An isoleucine in a loop of the target, a Peptidase A2 domain-containing protein, lay at the heart of the site where this nanobody was modelled. A proline, a tyrosine and other nonpolar side chains formed a patch with it, and several acidic residues lay nearby.

Target sequence: MKIRLENGLPIVSLRIEYRDKKIELDNVLIDTGSSNTIIDADLAGDVGIEIDPIKGKAKRMYGVGGESELCYEQPVSRLKIDSKILEEFRLQLGITRETYGFDAILGSDYFISQKSIIDYKTYSIK

Starting nanobody: EVQLVESGGGLVQAGGSLRLSCVASGIILGNKYLAWYRQPPGNERDWVATIRREKTRYADSVKGRFTVSRDNAKNTLYLQMNSLEPEDTATYYCWDFTHTIWGQGTLVTVSS

A model of the two together, with the target as the first chain:
């Protein structure tokens, strides 16, 4: 992934694939300060990942300043992000485009699971 | 108190049409993330349709036959179901993301 800085924030573009569908996300925040990865629920829905209120769990996520955001957390099997296949991943689904203007937020759970290197010298994720 | 109440279910022959309503009280539906789910007898609850603002999504099994819409003046979510098939037999529920609530459901039975 190639990092670009937007207002001092690390932003990437990436492809999500699930089953036989794919979508490009152009406004994804890299946030190692978040323990969880969240994808906008409408964009996840476009690739066939619908919120499952029965198997999923409602959670509140708190940001800096004390504001909270409702999301649903659910297991997703074989989620593909660019070239990486996540066999069993606990994905959060929320209203990130409306709230923050991001298509998704990649959190520490992704980077730890993929043993990624975030390289600000080369502006890339390896 | 926040409630969702579904109505409009019933018995209909295959090829027929029904319109389901979900009336909200204690909240304003507006442009919120709203969805219809259905539970066939003896099966799990499955996603049917989602609406948020002007954007709609449909399960492949209902696409082209069902239409989700809302009437903000009546604070009501609708599901127009056309060309009904026996496999559409289920209890239909509306769901509101923001308040994480379900309605009580309305039964649709499609006879062959």
């Amino acid at each position: 992934m190639k990092i670009r800085l937007e207002n001092g924030l690390p932003i990437v573009s990436l492809r999500i694939e699930y089953r036989d569908k794919k979508i490009e996300l152009d406004n994804v925040l890299i946030d190692t300060g978040s323990s969880n990865t969240i994808i906008d629920a409408d964009l996840a829905g476009d690739v066939g990942i619908e919120i499952d209120p029965i198997k999923g769990k409602a959670k509140r996520m708190y940001g800096v300043g004390g504001e909270s955001e409702l999301c649903y957390e659910q297991p997703v099997s074989r989620l593909k992000i660019d070239s990486k296949i996540l066999e069993e991943f606990r994905l959060q689904l929320g209203i990130t485009r409306e709230t923050y203007g991001f298509d998704a937020i990649l959190g520490s759970d992704y980077f730890i699971s993929q043993k990624s290197i975030i390289d600000y010298k080369t502006y890339s994720i390896k | 108190e926040v409630q969702l109440v579904e109505s409009g279910g019933g018995l209909v022959q295959a090829g027929g049409s029904l319109r389901l309503s979900c009336v909200a009280s204690g909240i304003i539906l507006g442009n919120k993330y709203l969805a219809w789910y259905r539970q066939p007898p003896g099966n799990e609850r499955d996603w049917v349709a989602t609406i948020r603002r002007e954007k709609t999504r449909y399960a492949d099994s209902v696409k082209g036959r069902f239409t989700v819409s809302r009437d903000n003046a009546k604070n009501t979510l609708y599901l127009q179901m056309n060309s009904l098939e026996p496999e559409d037999t289920a209890t239909y529920y509306c769901w509101d993301f923001t308040h994480t609530i379900w309605g009580q459901g309305t039964l649709v039975t499609v006879s062959s």

All structures and effects were computed rather than measured, with each outcome drawn from a comparison of predicted interfaces. Each trial made one substitution in the binder, starting from the best design so far. Residues are numbered sequentially along each chain, not by an antibody scheme.

Trial 1 changed Thr100 to Ala in CDR3, where the threonine rested against the target's Leu70 and Tyr72. The substitution was predicted to leave binding about as it was, and was not kept. Alanine still met Tyr72 but not Leu70, and the backbone of binder Phe97 gained a hydrogen bond to Tyr72, perhaps offsetting the loss.

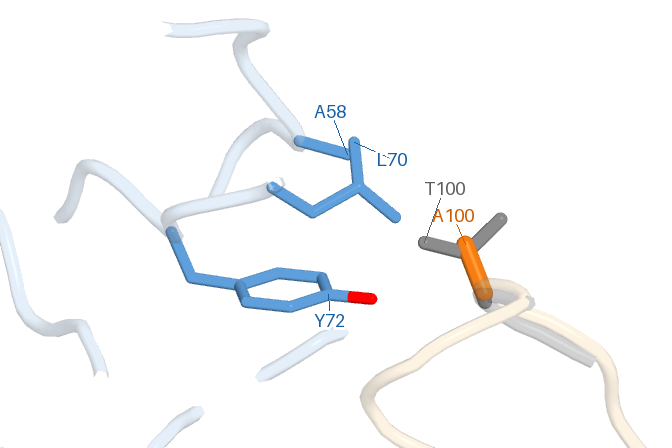
Thr100 to Ala, with the old side chain in gray, the new one in orange, and target Ala58, Leu70 and Tyr72 in blue. Dashes in these pictures mark polar contacts in a single prediction; the text follows the consensus of the predictions, so the two can differ.

Trial 2 changed Phe97 to Leu in CDR3. The ring had nestled among target Ile51, Leu70, Tyr72 and Ile95. With leucine, the binder ranked below the best design so far in predicted binding. Only Ile51 and Tyr72 remained in contact, suggesting that the smaller side chain could not span this nonpolar patch.

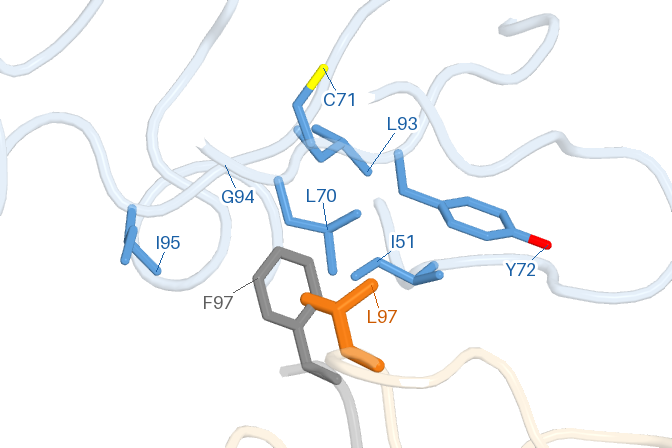
Phe97 to Leu, with target residues including Ile51, Leu70, Tyr72 and Ile95.

Trial 3 changed Arg53 to His, at a CDR2 position that formed a salt bridge with target Glu98. The modelled grip neither tightened nor loosened appreciably, and arginine stayed. Histidine only grazed Glu98, so that salt bridge probably contributed little.

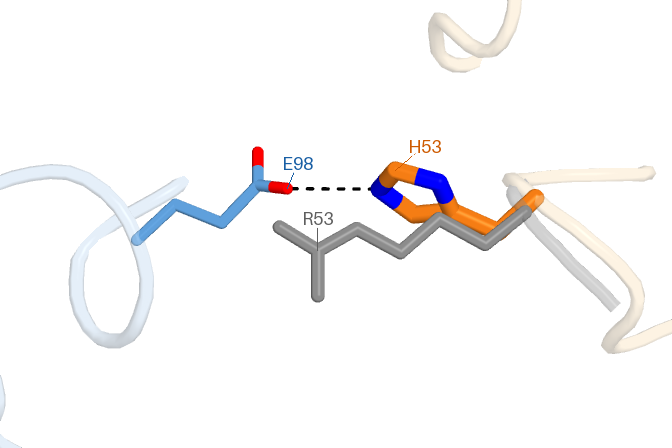
Arg53 to His, beside target Glu98.

Trial 4 changed Arg57 to Lys in CDR2. The arginine formed salt bridges with target Asp42 and Glu50, hydrogen-bonded to the Asp42 backbone and lay against Gly45. The substitution was predicted to weaken binding greatly. Lysine found no lasting partner, and the binder shifted, losing framework contacts with target Ile51, Ile54 and Lys55. Positive charge alone seemed insufficient, perhaps because arginine's broad guanidinium group can engage several acceptors at once.

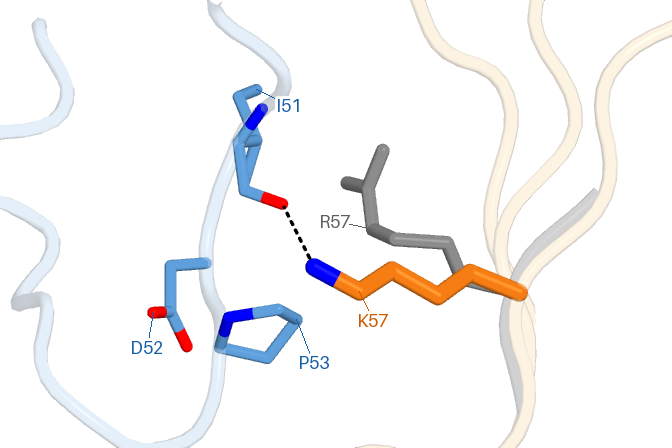
Arg57 to Lys, with the old binder laid onto the new pose near target Ile51, Asp52 and Pro53.

Trial 5 changed Phe97 to Ile, replacing the ring that touched target Ile51, Leu70, Tyr72 and Ile95. The prediction placed this variant below the best design so far. Isoleucine reached only Ile51, and binder Trp102 lost its contact with target Ile54. As with leucine, hydrophobic character apparently could not make up for the ring's breadth.

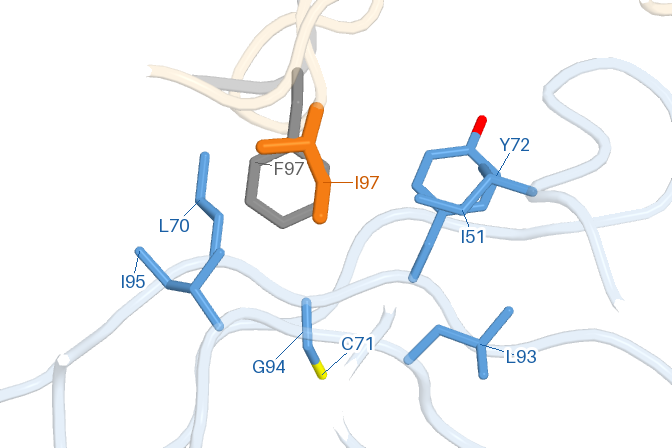
Phe97 to Ile, with target residues including Ile51, Leu70, Tyr72 and Ile95.

Trial 6 changed Tyr33 to Asn in CDR1, where the ring leaned on target Ala41 and Ile51. The variant's computed grip loosened. Asparagine made only glancing contact with Ala41, Asp42 and Ile51, and was probably too short and polar to cover the same surface.

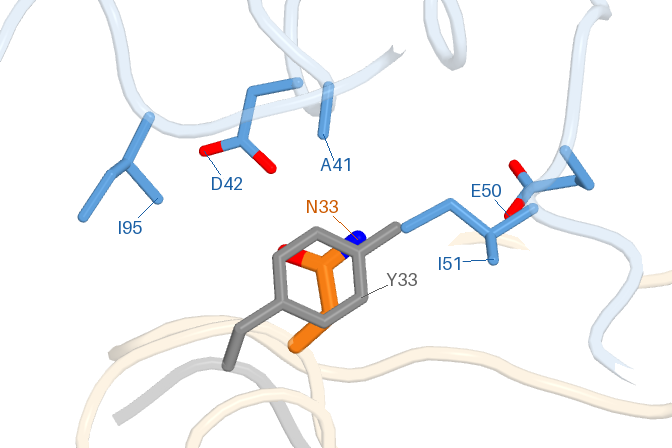
Tyr33 to Asn, with target Ala41, Asp42, Glu50, Ile51 and Ile95.

Trial 7 changed Trp95 to Met in CDR3. The indole had lain across target Ile51, Pro53 and Tyr72. The substitution weakened predicted binding. Methionine retained only Ile51, and nearby contacts rearranged, with binder Glu44 losing its salt bridge to target Lys55. A flexible chain seemed a poor stand-in for a wide, rigid ring system.

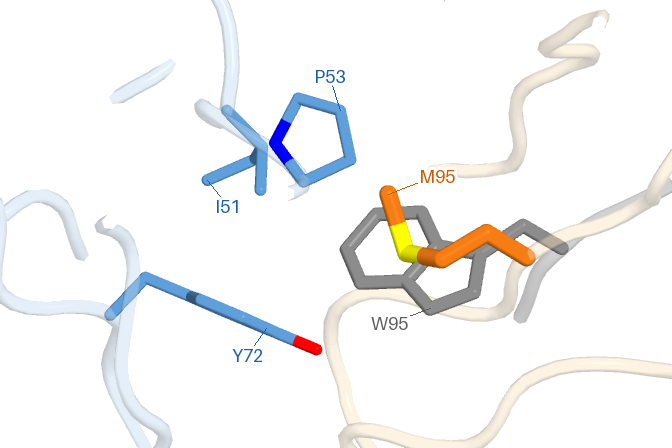
Trp95 to Met, with target Ile51, Pro53 and Tyr72.

Trial 8 changed the binder's own Lys55 to His in CDR2, where it formed a salt bridge with target Asp46. With histidine, the binder was predicted to rank alongside the best design so far, and lysine stayed. The new ring hydrogen-bonded to Asp46 and rested on target Asp42, plausibly an even trade for the ion pair.

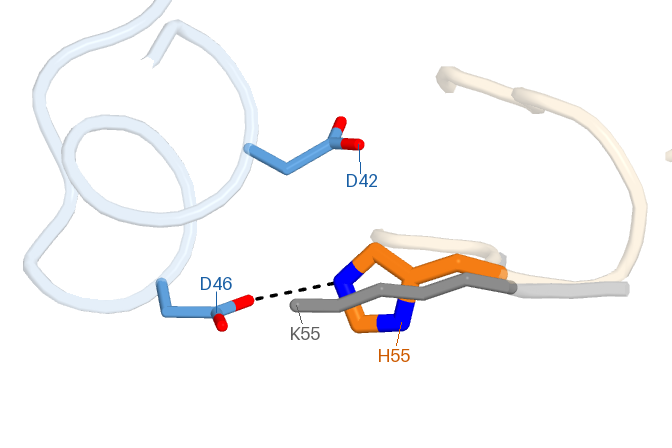
Binder Lys55 to His, with target Asp42 and Asp46.

Trial 9 changed Gly30 to Glu, at a CDR1 position with no consistent contact with the target. The modelled grip tightened, and Glu30 was carried forward. The glutamate made no regular contact either, while binder Arg57 lost its salt bridge to target Asp42. The contacts did not explain the gain.

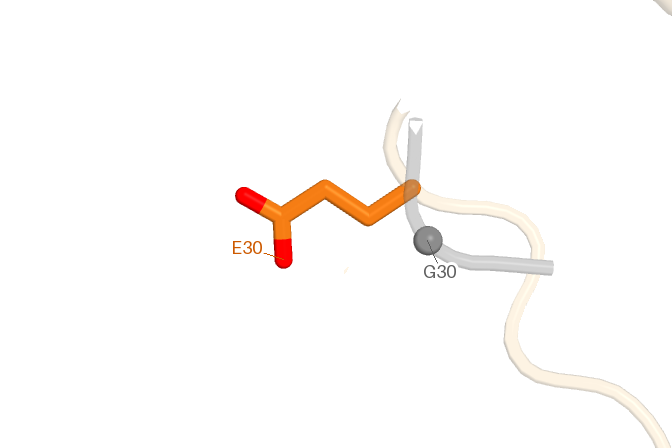
Gly30 to Glu, with no target residue near enough to be drawn.

Trial 10 changed Ile28 to Thr, another CDR1 position without a stable partner on the target. Predicted binding was left much as it was, and the substitution was not kept. Threonine also stayed clear of the target, which may be why the added polarity mattered little.

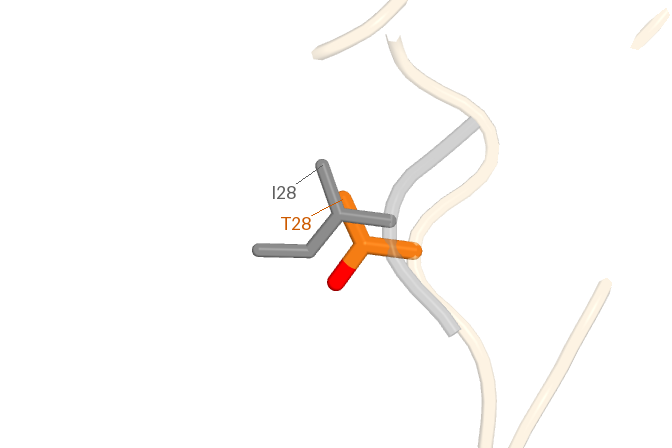
Ile28 to Thr, with no target residue close enough to appear.

Trial 11 changed Tyr33 to Ile. In the Glu30 design, the tyrosine touched target Ala41 and Ile51 and also hydrogen-bonded to Glu50. With isoleucine, the binder fell below the best design so far in the predictions. The new side chain merely brushed target Ala41, Asp42 and Ile95, and binder Arg52 and Trp102 lost packing contacts. A nonpolar residue without tyrosine's reach or hydroxyl was apparently not enough.

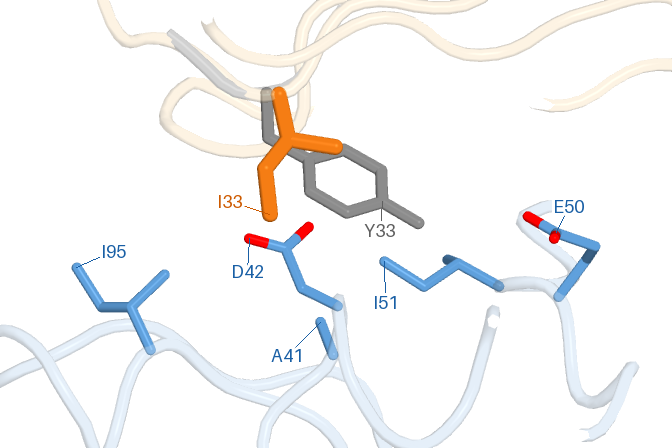
Tyr33 to Ile, with target Ala41, Asp42, Glu50, Ile51 and Ile95.

Trial 12 changed Trp95 to Phe, where the indole covered target Ile51, Pro53 and Tyr72. The variant's predicted hold loosened. Phenylalanine met only Pro53, and binder Phe97 and Thr100 both came away from target Leu70. Tryptophan's size seemed to matter beyond its aromatic character, possibly also for seating the rest of CDR3.

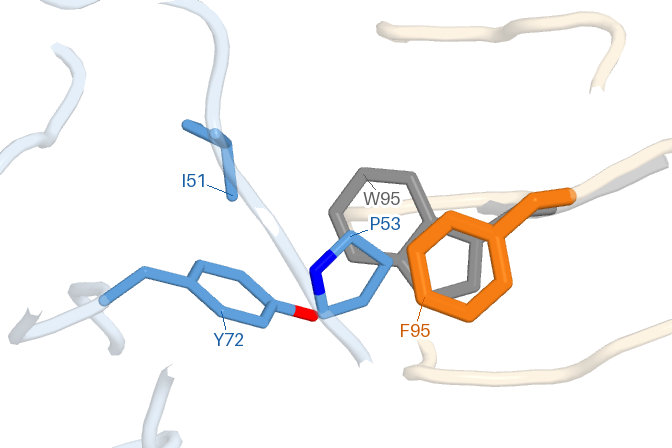
Trp95 to Phe, with target Ile51, Pro53 and Tyr72.

Trial 13 changed Arg57 to Lys again, now in the Glu30 design, where the arginine lay against target Gly45 and paired with Glu50. The substitution sharply weakened predicted binding. The variant could not be placed reliably on the target, so no new contacts could be read, but the result agreed with trial 4.

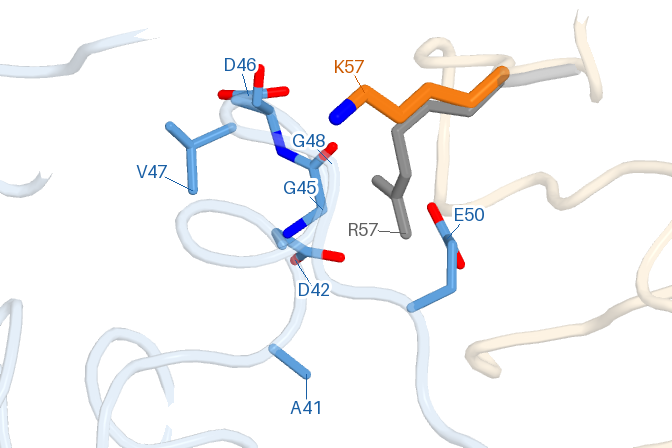
Arg57 to Lys, with the variant laid onto the earlier design's pose near target residues including Asp42, Gly45, Asp46 and Glu50.

Trial 14 changed Tyr33 to Arg, replacing the residue that rested on target Ala41 and Ile51 and hydrogen-bonded to Glu50. With arginine, the binder was expected to rank below the best design so far. It kept Ala41 and formed salt bridges with target Asp42 and Glu50, but lost Ile51, and binder Arg52 and Trp102 again lost packing. Every replacement for Tyr33 gave up close contact with Ile51, a likely cost that even new ion pairs did not repay.

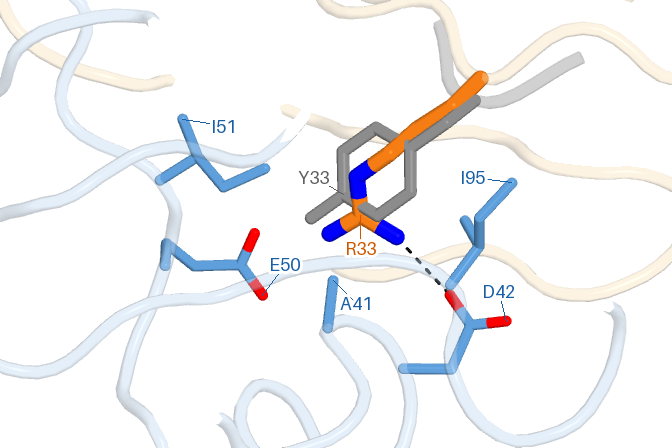
Tyr33 to Arg, with target Ala41, Asp42, Glu50, Ile51 and Ile95.

Trial 15 changed Trp95 to Val, at the position facing target Ile51, Pro53 and Tyr72. The computed grip loosened greatly. Valine scarcely reached Pro53, and binder Tyr33, Arg52 and Phe97 lost contacts with target Glu50, Ile95 and Leu70, respectively. So small a residue probably left a gap that unsettled its neighbours.

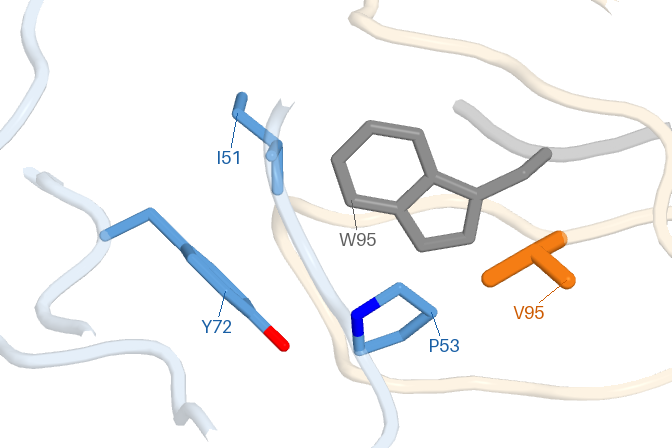
Trp95 to Val, with target Ile51, Pro53 and Tyr72.

Trial 16 changed Arg57 to Asn, where the arginine touched target Gly45 and formed a salt bridge with Glu50. The substitution made predicted binding far weaker. Asparagine hydrogen-bonded to Glu50, while binder Arg52 left target Ile95 and Glu98 for Gly45, Asp46 and Glu50. Neither lysine's charge nor asparagine's hydrogen bonding had sufficed, suggesting that the site favored arginine's combination of both with a long reach.

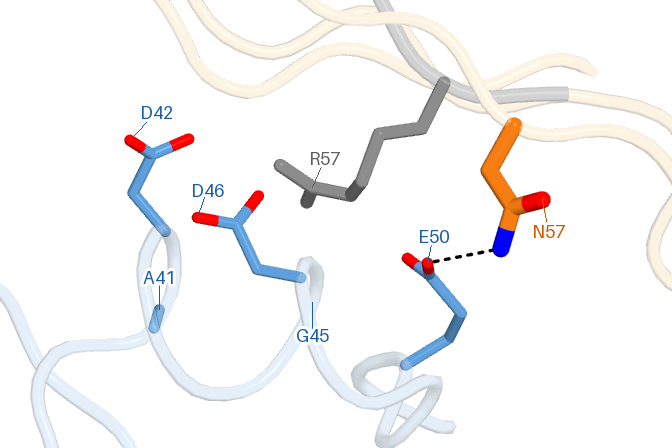
Arg57 to Asn, with target Ala41, Asp42, Gly45, Asp46 and Glu50.

Trial 17 changed Arg52 to His in CDR2. The arginine pressed against target Asp42 and Ile95 and formed salt bridges with Asp42 and Glu98. With histidine, the binder ranked above the best design so far in predicted binding, and His52 was carried forward with Glu30. Histidine kept the packing and hydrogen-bonded to both acids. Binder Lys55 now touched Asp42 and Arg57 regained its salt bridge there, although Tyr33 lost its bond to target Glu50. The compact ring may have satisfied the acids while leaving its neighbours more room.

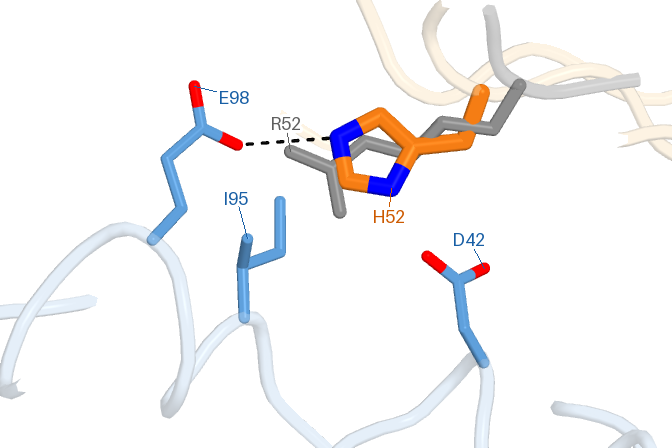
Arg52 to His, with target Asp42, Ile95 and Glu98.

Trial 18 changed Thr50 to Ile in CDR2, where the threonine only skimmed target Glu50. The modelled grip became far looser. Isoleucine made faint contact with target Ile51, and the binder moved, breaking the links from its Tyr37, Glu44 and Arg45 to target Ile51, Lys55 and Ile54, respectively. The larger, nonpolar side chain may not have fitted the original pose, even though threonine had contributed little direct contact.

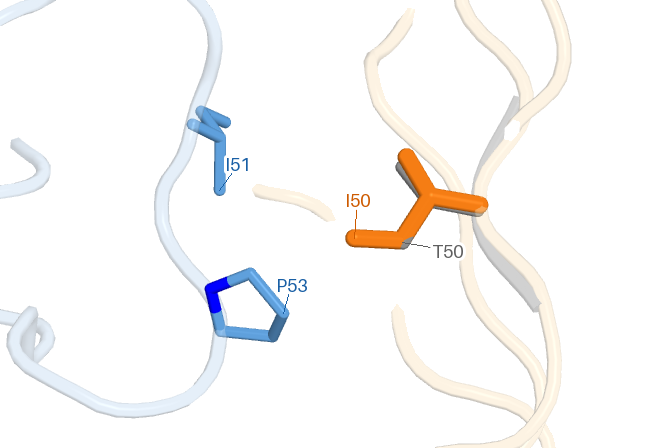
Thr50 to Ile, with the old binder laid onto the new pose near target Ile51 and Pro53.

Trial 19 changed Trp95 to Asp, replacing the indole that lay on target Ile51, Pro53 and Tyr72. The substitution was predicted to weaken binding severely. Aspartate made no sustained contact, and the salt bridge from binder Glu44 to target Lys55 disappeared. Fresh packing by binder Tyr33, Phe97 and Thr98 did not compensate, probably because a short, charged side chain left the nonpolar patch uncovered.

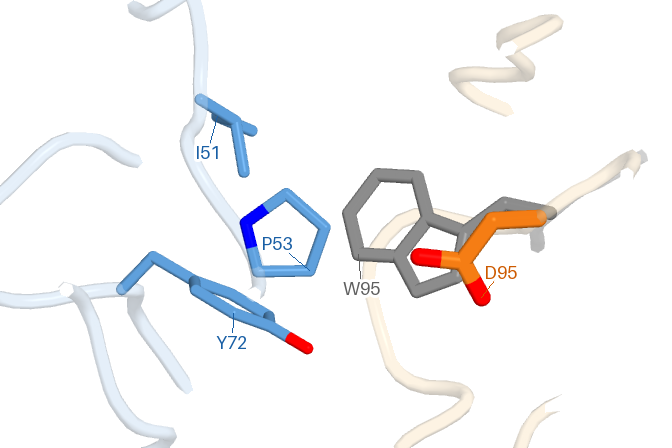
Trp95 to Asp, with target Ile51, Pro53 and Tyr72.

The best design overall carried Gly30 to Glu and Arg52 to His. It ranked far above the starting nanobody in predicted binding, and its interface was modelled with confidence.

Final nanobody: EVQLVESGGGLVQAGGSLRLSCVASGIILENKYLAWYRQPPGNERDWVATIHREKTRYADSVKGRFTVSRDNAKNTLYLQMNSLEPEDTATYYCWDFTHTIWGQGTLVTVSS

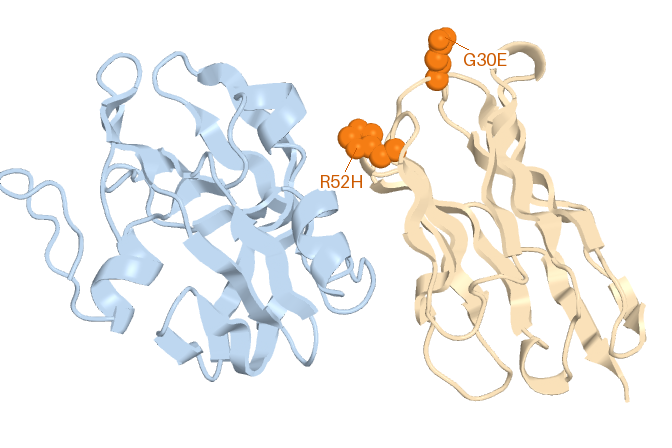
The whole final complex, with the target in pale blue, the binder in pale orange, and the substituted side chains Glu30 and His52 as orange spheres.

Taken together, the predictions favored large aromatic side chains over the nonpolar patch around target Ile51: binder Trp95 against Ile51, Pro53 and Tyr72, Phe97 extending to Leu70 and Ile95, and Tyr33 covering Ala41 and Ile51. Every replacement tried at those positions fared worse, most of all valine and aspartate at 95. The binder's framework residues Tyr37, Glu44, Arg45, Trp47 and Trp102 lined the target loop from Glu50 to Lys55, although none was tested by substitution.

Facing the target's acidic Asp42, Glu50 and Glu98, the predictions favored arginine at binder position 57 and histidine over arginine at 52. They also preferred glutamate to glycine at 30, for no reason visible in the contacts, while positions 28, 53, 55 and 100 each tolerated the one substitution tried. They argued against shrinking the aromatic residues, trading Tyr33's packing for salt bridges, treating lysine or asparagine as a substitute for Arg57, and putting a bulkier nonpolar residue such as isoleucine in place of Thr50.